Client: A phenylalanine on a strand stands out in the mostly helical site on this target, the biofilm development protein YmgB/AriR from Cyanophyceae.

The target sequence is: MRTSPNQSNLTISQIVERIVSSGKLARREHLMLTSAILSDDKISEEERYQINRVFDYLQTGRLKFVD

The starting nanobody is: EVQLVESGGGLVQPGGSLRLSCAASGRDPDFIFMAWYRQAPGKGRELVAGIIFNSLKFYADSVKGRFTISRDNAKNTLYLQMNSLRPEDTAVYYCVALDRYPPSGSSGGGYLEVYWGQGTLVTVSS

In silico complex, binder last:
Amino acid sequence: MRTSPNQSNLTISQIVERIVSSGKLARREHLMLTSAILSDDKISEEERYQINRVFDYLQTGRLKFVD
Amino acid sequence: EVQLVESGGGLVQPGGSLRLSCAASGRDPDFIFMAWYRQAPGKGRELVAGIIFNSLKFYADSVKGRFTISRDNAKNTLYLQMNSLRPEDTAVYYCVALDRYPPSGSSGGGYLEVYWGQGTLVTVSS
């Protein structure tokens, strides 16, 4: 098996889908998403929608915040 | 309209303490995240401490054990207690709040709003 060592270039959509699929939001993932939303000029409408989806799911109990 | 106003900055000697306040005014928001960021001269803005849902707290490694974030919901005020201050803590400290509305919205109906304060200067110097 040959694997690339580069796994740090996940898009916001990829990160959100992983979170939604697992039902769990890690502290590192939360920090990553909040840092993205707090950046003034780097976030698209689609990215904003995906981040809002994570917070909506967390608030409605569809996700569990984990350490 | 939500406004964030920071206060409590100033000049302090190394080893000293300061308590920053961030008063939120405007509509009665249910902030999902509030935080303190800081920006030292010539550097980017960095996270110092954050609080999620009024309970879960995060700290940058450089401030753990020295700084404490808290929120007083009755006064709608975010605090940062800064102890054992070092010259490298010198920066403009900004309060930020993230509001999500509505919490029960099916996708597409909700939105995120970001509010930044104007900042308060902290100088740690002899």
């Amino acid at each position: 098996m040959r694997t690339s060592p580069n796994q740090s270039n996940l898009t916001i959509s990829q990160i959100v889908e992983r979170i939604v699929s697992s039902g769990k939001l890690a502290r590192r993932e939360h920090l990553m998403l909040t840092s993205a939303i707090l950046s003034d000029d780097k976030i698209s409408e689609e990215e904003r929608y995906q981040i809002n989806r994570v917070f909506d799911y967390l608030q409605t109990g569809r996700l569990k915040f984990v350490d | 309209e939500v406004q964030l106003v920071e206060s409590g900055g100033g000049l302090v000697q190394p080893g000293g303490s300061l308590r920053l306040s961030c008063a939120a005014s405007g509509r009665d928001p249910d902030f999902i995240f509030m935080a303190w960021y800081r920006q030292a001269p010539g550097k980017g803005r960095e996270l110092v401490a954050g609080i999620i849902f009024n309970s879960l707290k995060f700290y940058a490694d450089s401030v753990k054990g020295r700084f404490t974030i808290s929120r007083d919901n009755a006064k709608n005020t975010l605090y940062l207690q800064m102890n054992s201050l070092r010259p490298e803590d010198t920066a403009v400290y900004y309060c930020v709040a993230l509001d999500r509305y509505p919490p029960s919205g099916s996708s597409g109906g909700g939105y995120l709003e970001v509010y930044w304060g104007q900042g308060t200067l902290v100088t740690v110097s002899s």

Consultant: All the structures and binding outcomes here are computational estimates, and none is measured. Numbering runs sequentially along each chain, with no antibody scheme. Each mutant is built on the incumbent, the best binder so far.

Client: How should Y111->G, in CDR3, rank against the starting design?

Consultant: Level with it in predicted binding, so the start remains the incumbent. The starting nanobody has no reliable placement on the target, leaving no old contacts to compare. With the ring removed, G111 only grazes target N52.

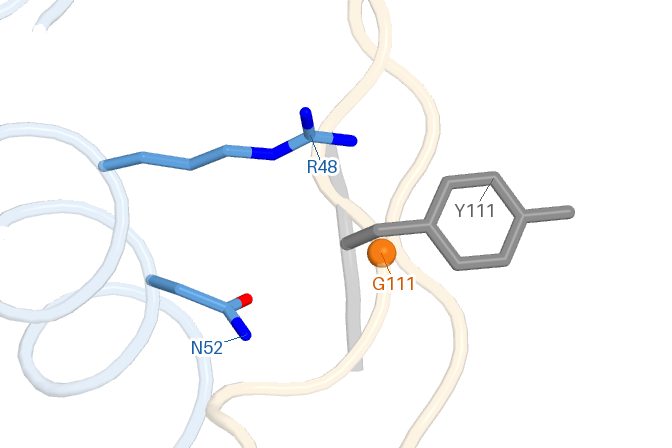
Y111->G is shown near target R48 and N52, with the old side chain gray, the new one orange and target residues blue. The close-ups each come from a single predicted structure, whose polar contacts are dashed; a bond that most other predictions lack is treated as absent in the text.

Client: Does F33->Y/P103->L/Y111->P favour or disfavour binding?

Consultant: It is predicted to do neither, and is not kept. Adding a hydroxyl in CDR1 and relocating a proline within CDR3 still leaves the binder without a dependable pose.

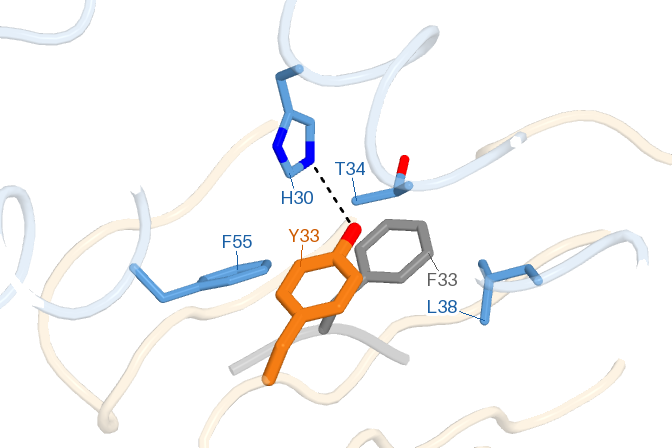
F33->Y is shown with target H30, T34, L38 and F55.

Client: What is the expected outcome of L98->I/R100->Y, both in CDR3?

Consultant: Improved binding is expected, and this mutant becomes the incumbent. A defined pose appears, with binder I98 against target T34 and L38. Binder Y100 lies against target F55, D56 and Q59 and hydrogen-bonds to D56. A branched hydrocarbon plausibly suits the first patch, and a ring with a hydroxyl the mixed second one, but neither mutation can be credited alone.

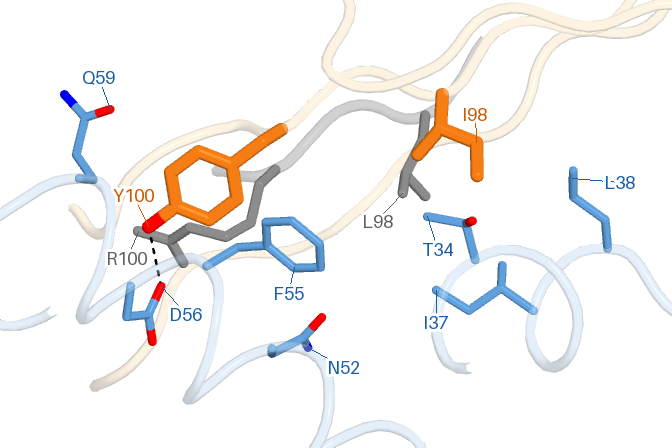
R100->Y and L98->I are shown with target T34, L38, F55, D56 and Q59.

Client: Where does L56->Q/G109->N rank against this incumbent?

Consultant: Below it in predicted binding. In CDR2, L56 rests on target F65; glutamine keeps that contact and also reaches target R27. In CDR3, N109 merely brushes target Y49 and D56, where glycine brushes D56. Either a polar group beside F65 or a less flexible loop could be the cost.

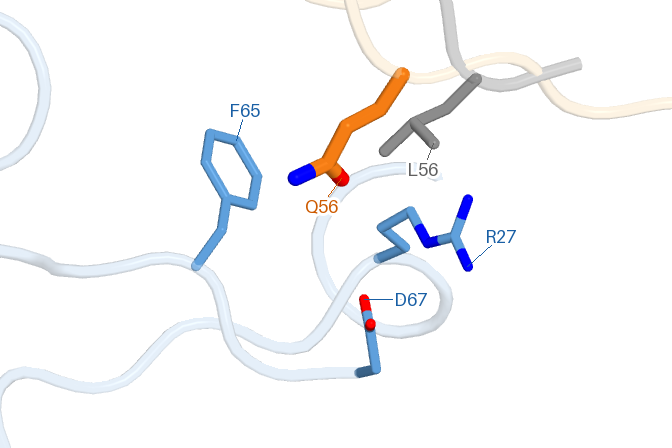
L56->Q is shown with target R27, F65 and D67.

Client: Would F53->L/G110->R/L112->P help or hinder binding?

Consultant: It is predicted to hinder it, and the pose becomes uncertain. In the incumbent, binder F53 meets target H30, L58 and F65, the G110 backbone hydrogen-bonds to target N52 and D56, and L112 covers target I37 and F55. Three contact points change together, so the blame cannot be divided.

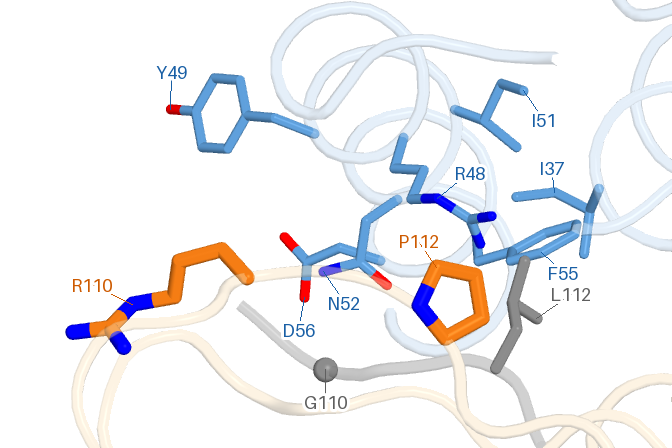
L112->P and G110->R are shown with target I37, N52, F55 and D56.

Client: What should I expect from I32->Y, in CDR1?

Consultant: Probably diminished binding, as modelled. Binder I32 sits against target F55 while its backbone hydrogen-bonds to target H30. With tyrosine, no reliable pose remains, which suggests that the larger ring does not fit there.

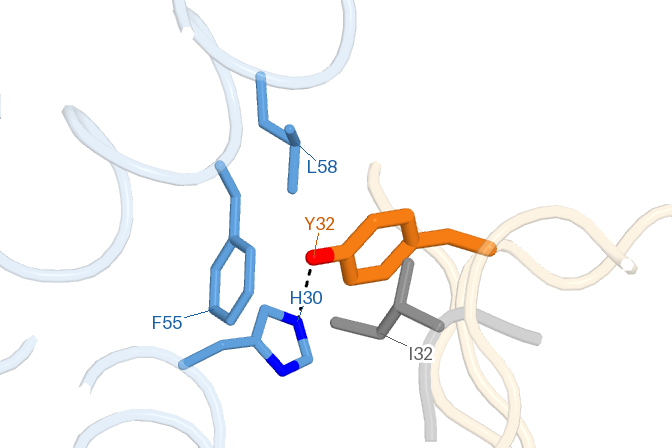
I32->Y is shown with target H30, F55 and L58.

Client: How does F33->Y rank on its own?

Consultant: Below the incumbent in computed binding. Binder F33 spans target H30, L31, T34 and L38 along one helix. Tyrosine keeps H30 and T34 but loses both leucines, and binder F53 comes away from target F65. The hydroxyl seems ill suited to this largely nonpolar patch, a cost that the earlier mutant, lacking a settled pose, may have hidden.

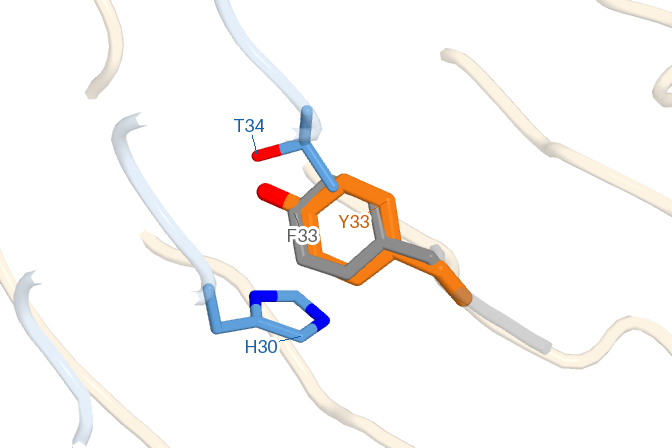
F33->Y is shown with target H30 and T34, the old binder laid onto the new pose.

Client: Is F33->Y/Y100->K favourable or unfavourable?

Consultant: Unfavourable for binding, by prediction. Y33 again loses both target leucines. K100 forms a salt bridge with target D56 and touches target N52, but gives up the ring's contacts with target F55 and Q59. Other contacts come and go. Since F33->Y is a setback alone, the lysine's own effect is unclear, but its salt bridge does not rescue the pair.

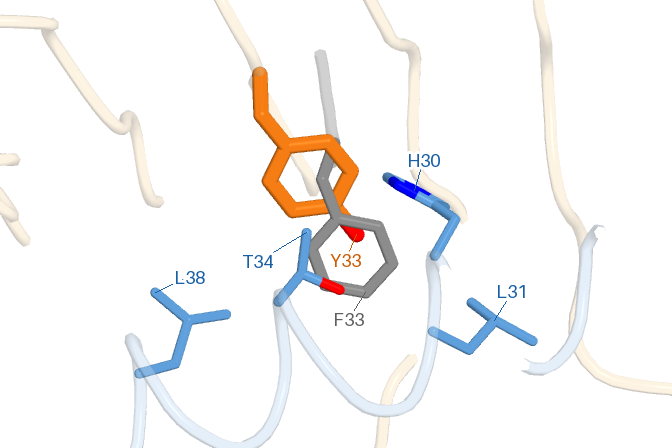
F33->Y is shown with target H30, L31, T34 and L38.

Client: What is the likely result of F53->W/G109->A?

Consultant: Weaker predicted binding. Though larger, W53 keeps only target F65, losing target H30 and L58. A109 settles against target Y49 in place of a glancing contact with target D56. The indole may fit poorly where phenylalanine sits, though the alanine could also contribute.

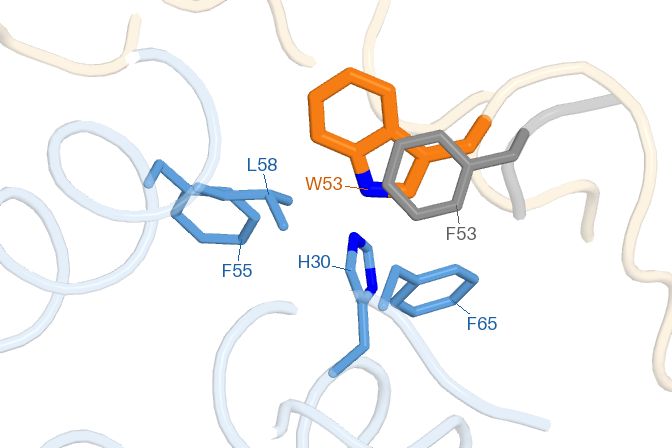
F53->W is shown with target H30, F55, L58 and F65.

Client: How does G110->I compare with the incumbent?

Consultant: It falls below it in modelled binding. The glycine backbone hydrogen-bonds to target N52 and D56. Isoleucine presses against both but keeps only the bond to N52, while binder F33 loses target L31 and binder F53 loses target F65. A bulky side chain here probably displaces the loop and disturbs packing farther away.

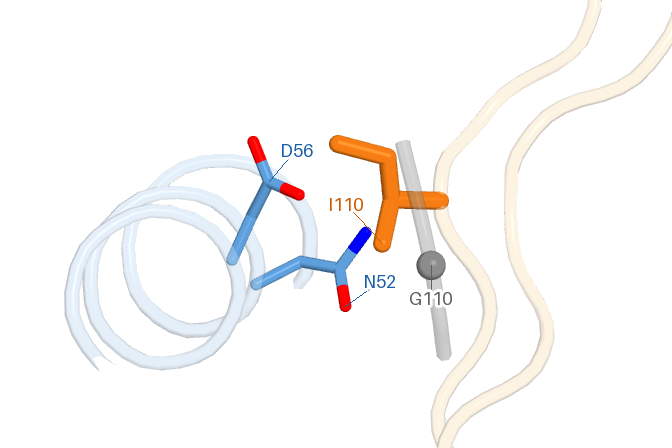
G110->I is shown with target N52 and D56.

Client: Does I52->F/P102->G favour binding or disfavour it?

Consultant: Neither, by prediction, so the incumbent stays. In CDR2, F52 keeps isoleucine's contacts with target H30 and F65 and adds target R27 and L31, while binder N54 also reaches F65. In CDR3, G102 loses proline's faint touch on target Q59. The contacts do not explain why the wider packing brings no gain.

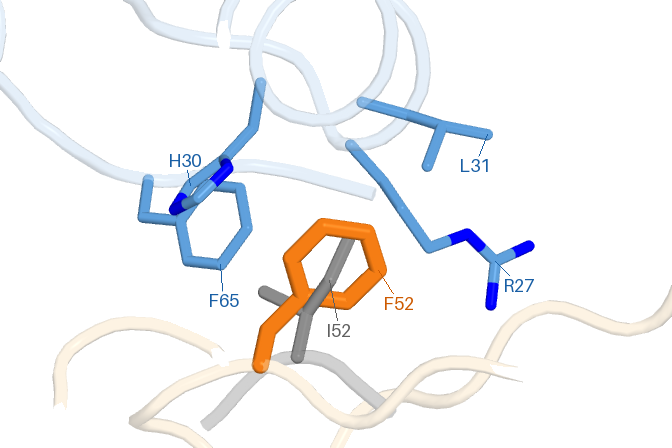
I52->F is shown with target R27, H30, L31 and F65.

Client: What outcome is expected for L56->D/Y100->N?

Consultant: Diminished binding is expected. The aspartate stays against target F65, placing a charge beside a nonpolar ring. N100 hydrogen-bonds to target Q59 but loses tyrosine's packing and its bond to target D56. Binder F33, F53 and I98 also shed contacts, despite gains elsewhere. Both mutations remove hydrophobic surface, which may be the trouble.

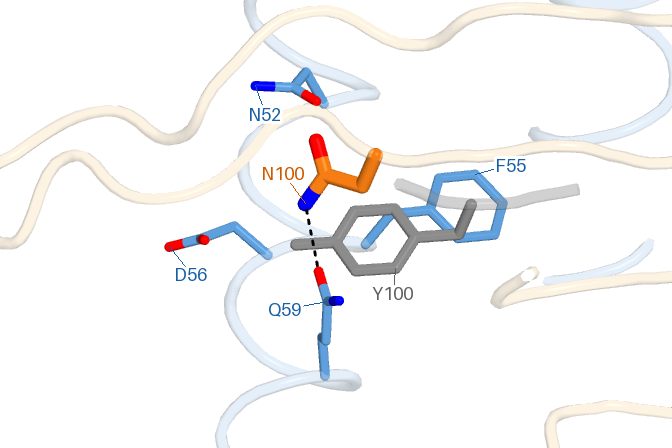
Y100->N is shown with target N52, F55, D56 and Q59.

Client: Where would you place L56->K?

Consultant: Below the incumbent in predicted binding. Lysine keeps target F65, reaches target R27 and forms a salt bridge with target D67, yet that is not enough. Glutamine and aspartate here also belong to losing mutants, so I infer that F65 prefers a nonpolar neighbour at this position, though only lysine is isolated.

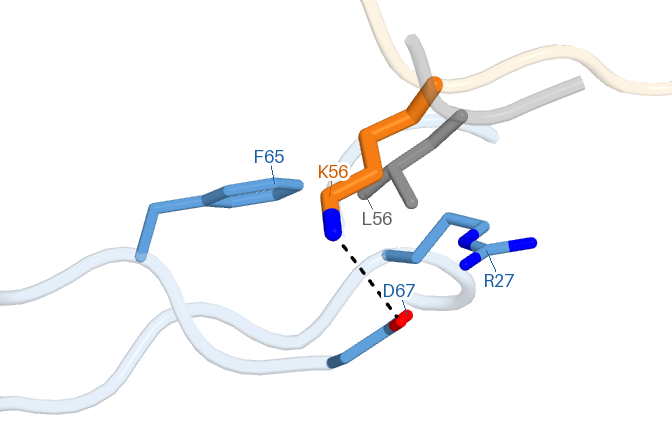
L56->K is shown with target R27, F65 and D67.

Client: Does I32->T/K57->Q/Y100->W work for or against binding?

Consultant: Against it, as modelled, and the binder has no trustworthy placement. In the incumbent, I32 and Y100 both touch target F55, and the K57 backbone hydrogen-bonds to target R27. Threonine offers less nonpolar surface and tryptophan lacks tyrosine's hydroxyl, but any of the mutations could be responsible.

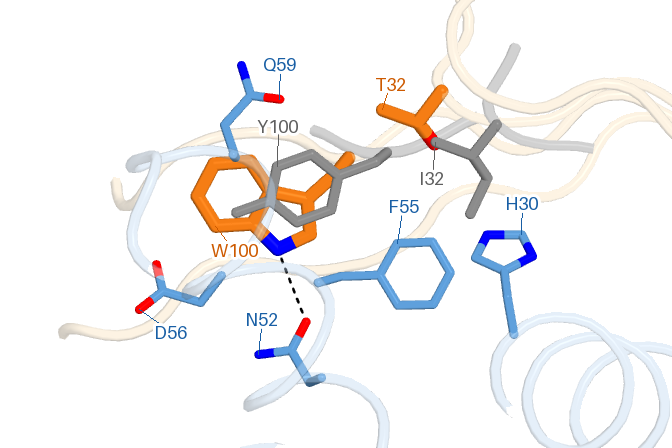
Y100->W and I32->T are shown with target H30, N52, F55, D56 and Q59.

Client: What do you expect of F58->E, in CDR2?

Consultant: Improved predicted binding, and the mutation is carried forward. Binder F58 touches only target L31. Glutamate preserves that contact and adds a salt bridge to target R27, so it probably gains a charge partner at little cost in packing. Elsewhere, binder P102 settles onto target Q59, and binder F53 leaves target L58.

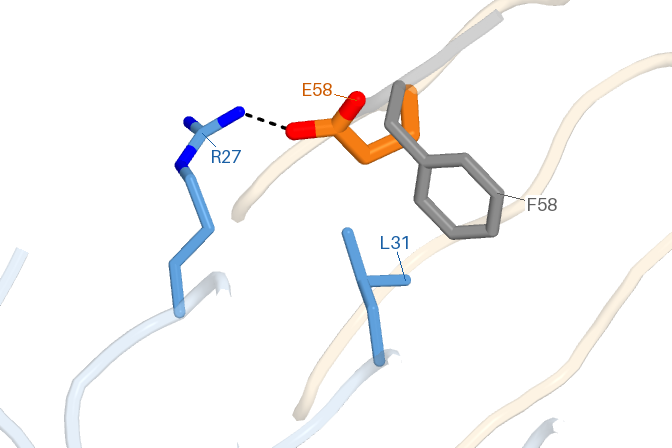
F58->E is shown with target R27 and L31.

Client: How should I52->W/P102->S/Y111->Q be ranked?

Consultant: Above the incumbent in predicted binding, so it takes over. Binder I52 touches target H30, L31 and F65; tryptophan hydrogen-bonds to H30 and lies across target H30, T34, F55 and F65. S102 trades packing against target Q59 for a hydrogen bond to target D56, and Q111 loses tyrosine's faint contact with target N52.

The pose shifts as well. Binder E58 gains a hydrogen bond to target H30, and binder F53 regains target L58. Meanwhile binder I32 loses its bond to H30, and binder F33 leaves H30 and L31. An indole offers both a broad face and a hydrogen-bond donor, which may suit this patch, but the mutations share the credit.

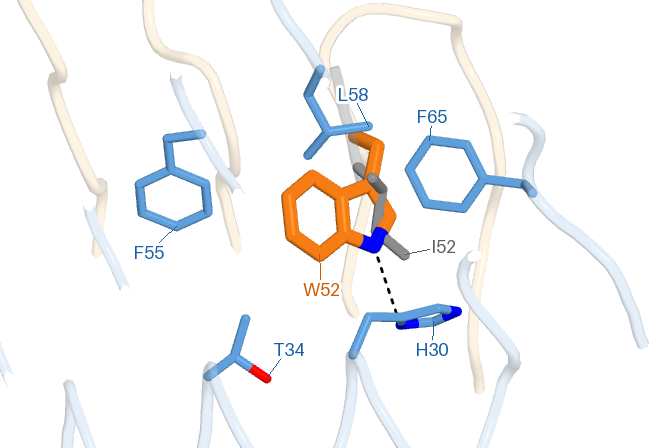
I52->W is shown with target H30, T34, F55, L58 and F65, the old binder laid onto the new pose.

Client: Does S107->R/V114->I, in CDR3, favour or disfavour binding?

Consultant: It is predicted to disfavour it. S107 skims target Y49 and D56, whereas R107 makes a backbone hydrogen bond to Y49. I114 keeps valine's contact with target L38 and adds target I37, but binder I98 loses I37. The isoleucines may compete for space, though the contacts give no clear cause.

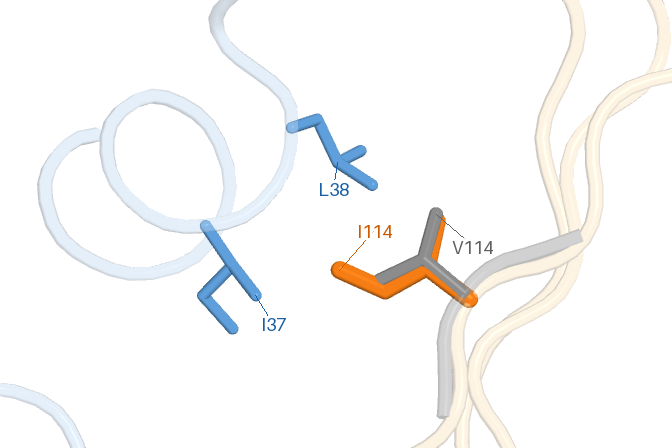
V114->I is shown with target I37 and L38.

Client: What is the expected outcome of N54->G/G108->P?

Consultant: Probably diminished binding, as computed. Removing the side chain of binder N54 loses its contact with target F65. The G108 backbone hydrogen-bonds to target N52 and D56, whereas proline only skirts target Y49 and D56. Proline has no backbone NH and restricts the loop, which could explain the lost bonds, although either mutation may drive the decline.

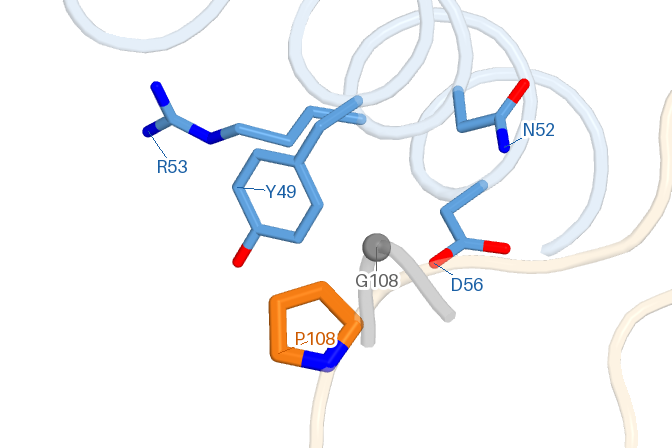
G108->P is shown with target Y49, N52, R53 and D56.

Client: Which design is best overall?

Consultant: The one carrying I52->W/F58->E/L98->I/R100->Y/P102->S/Y111->Q. Its predicted binding is far better than that of the start, and its modelled interface is moderately confident.

Its sequence is: EVQLVESGGGLVQPGGSLRLSCAASGRDPDFIFMAWYRQAPGKGRELVAGIWFNSLKEYADSVKGRFTISRDNAKNTLYLQMNSLRPEDTAVYYCVAIDYYSPSGSSGGGQLEVYWGQGTLVTVSS

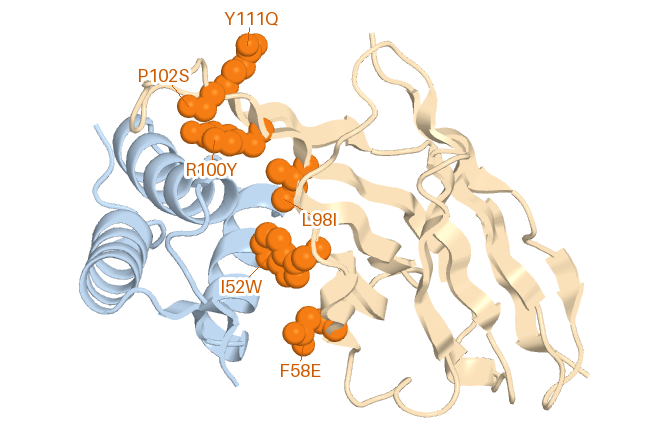
The whole final complex is shown with the target pale blue, the binder pale orange and the side chains that differ from the start as orange spheres.

Client: So what does this target want from a binder?

Consultant: The predictions favour a hydrophobic centre with well-placed polar partners. Binder I98, L112 and V114 cover the patch formed by target I37 and L38, helped by framework Y37, V96 and W116. Around target H30, T34, F55, L58 and F65, they favour aromatic binder residues F33, W52 and F53 alongside aliphatic I32 and L56.

Binder Y100 combines ring packing with hydrogen bonds, and an acidic side chain at binder position 58 pairs with target R27. Target N52 and D56 are met by small CDR3 residues, through S102 and the backbones of G108 and G110.

The single mutations argue against tyrosine at binder positions 32 or 33, lysine at 56 and a bulky residue at 110. The combined ones suggest, less firmly, keeping Y100 and F53 and avoiding proline at 108 or 112. An added contact or salt bridge does not ensure better predicted binding, so weigh it against the packing and backbone bonds it may disturb.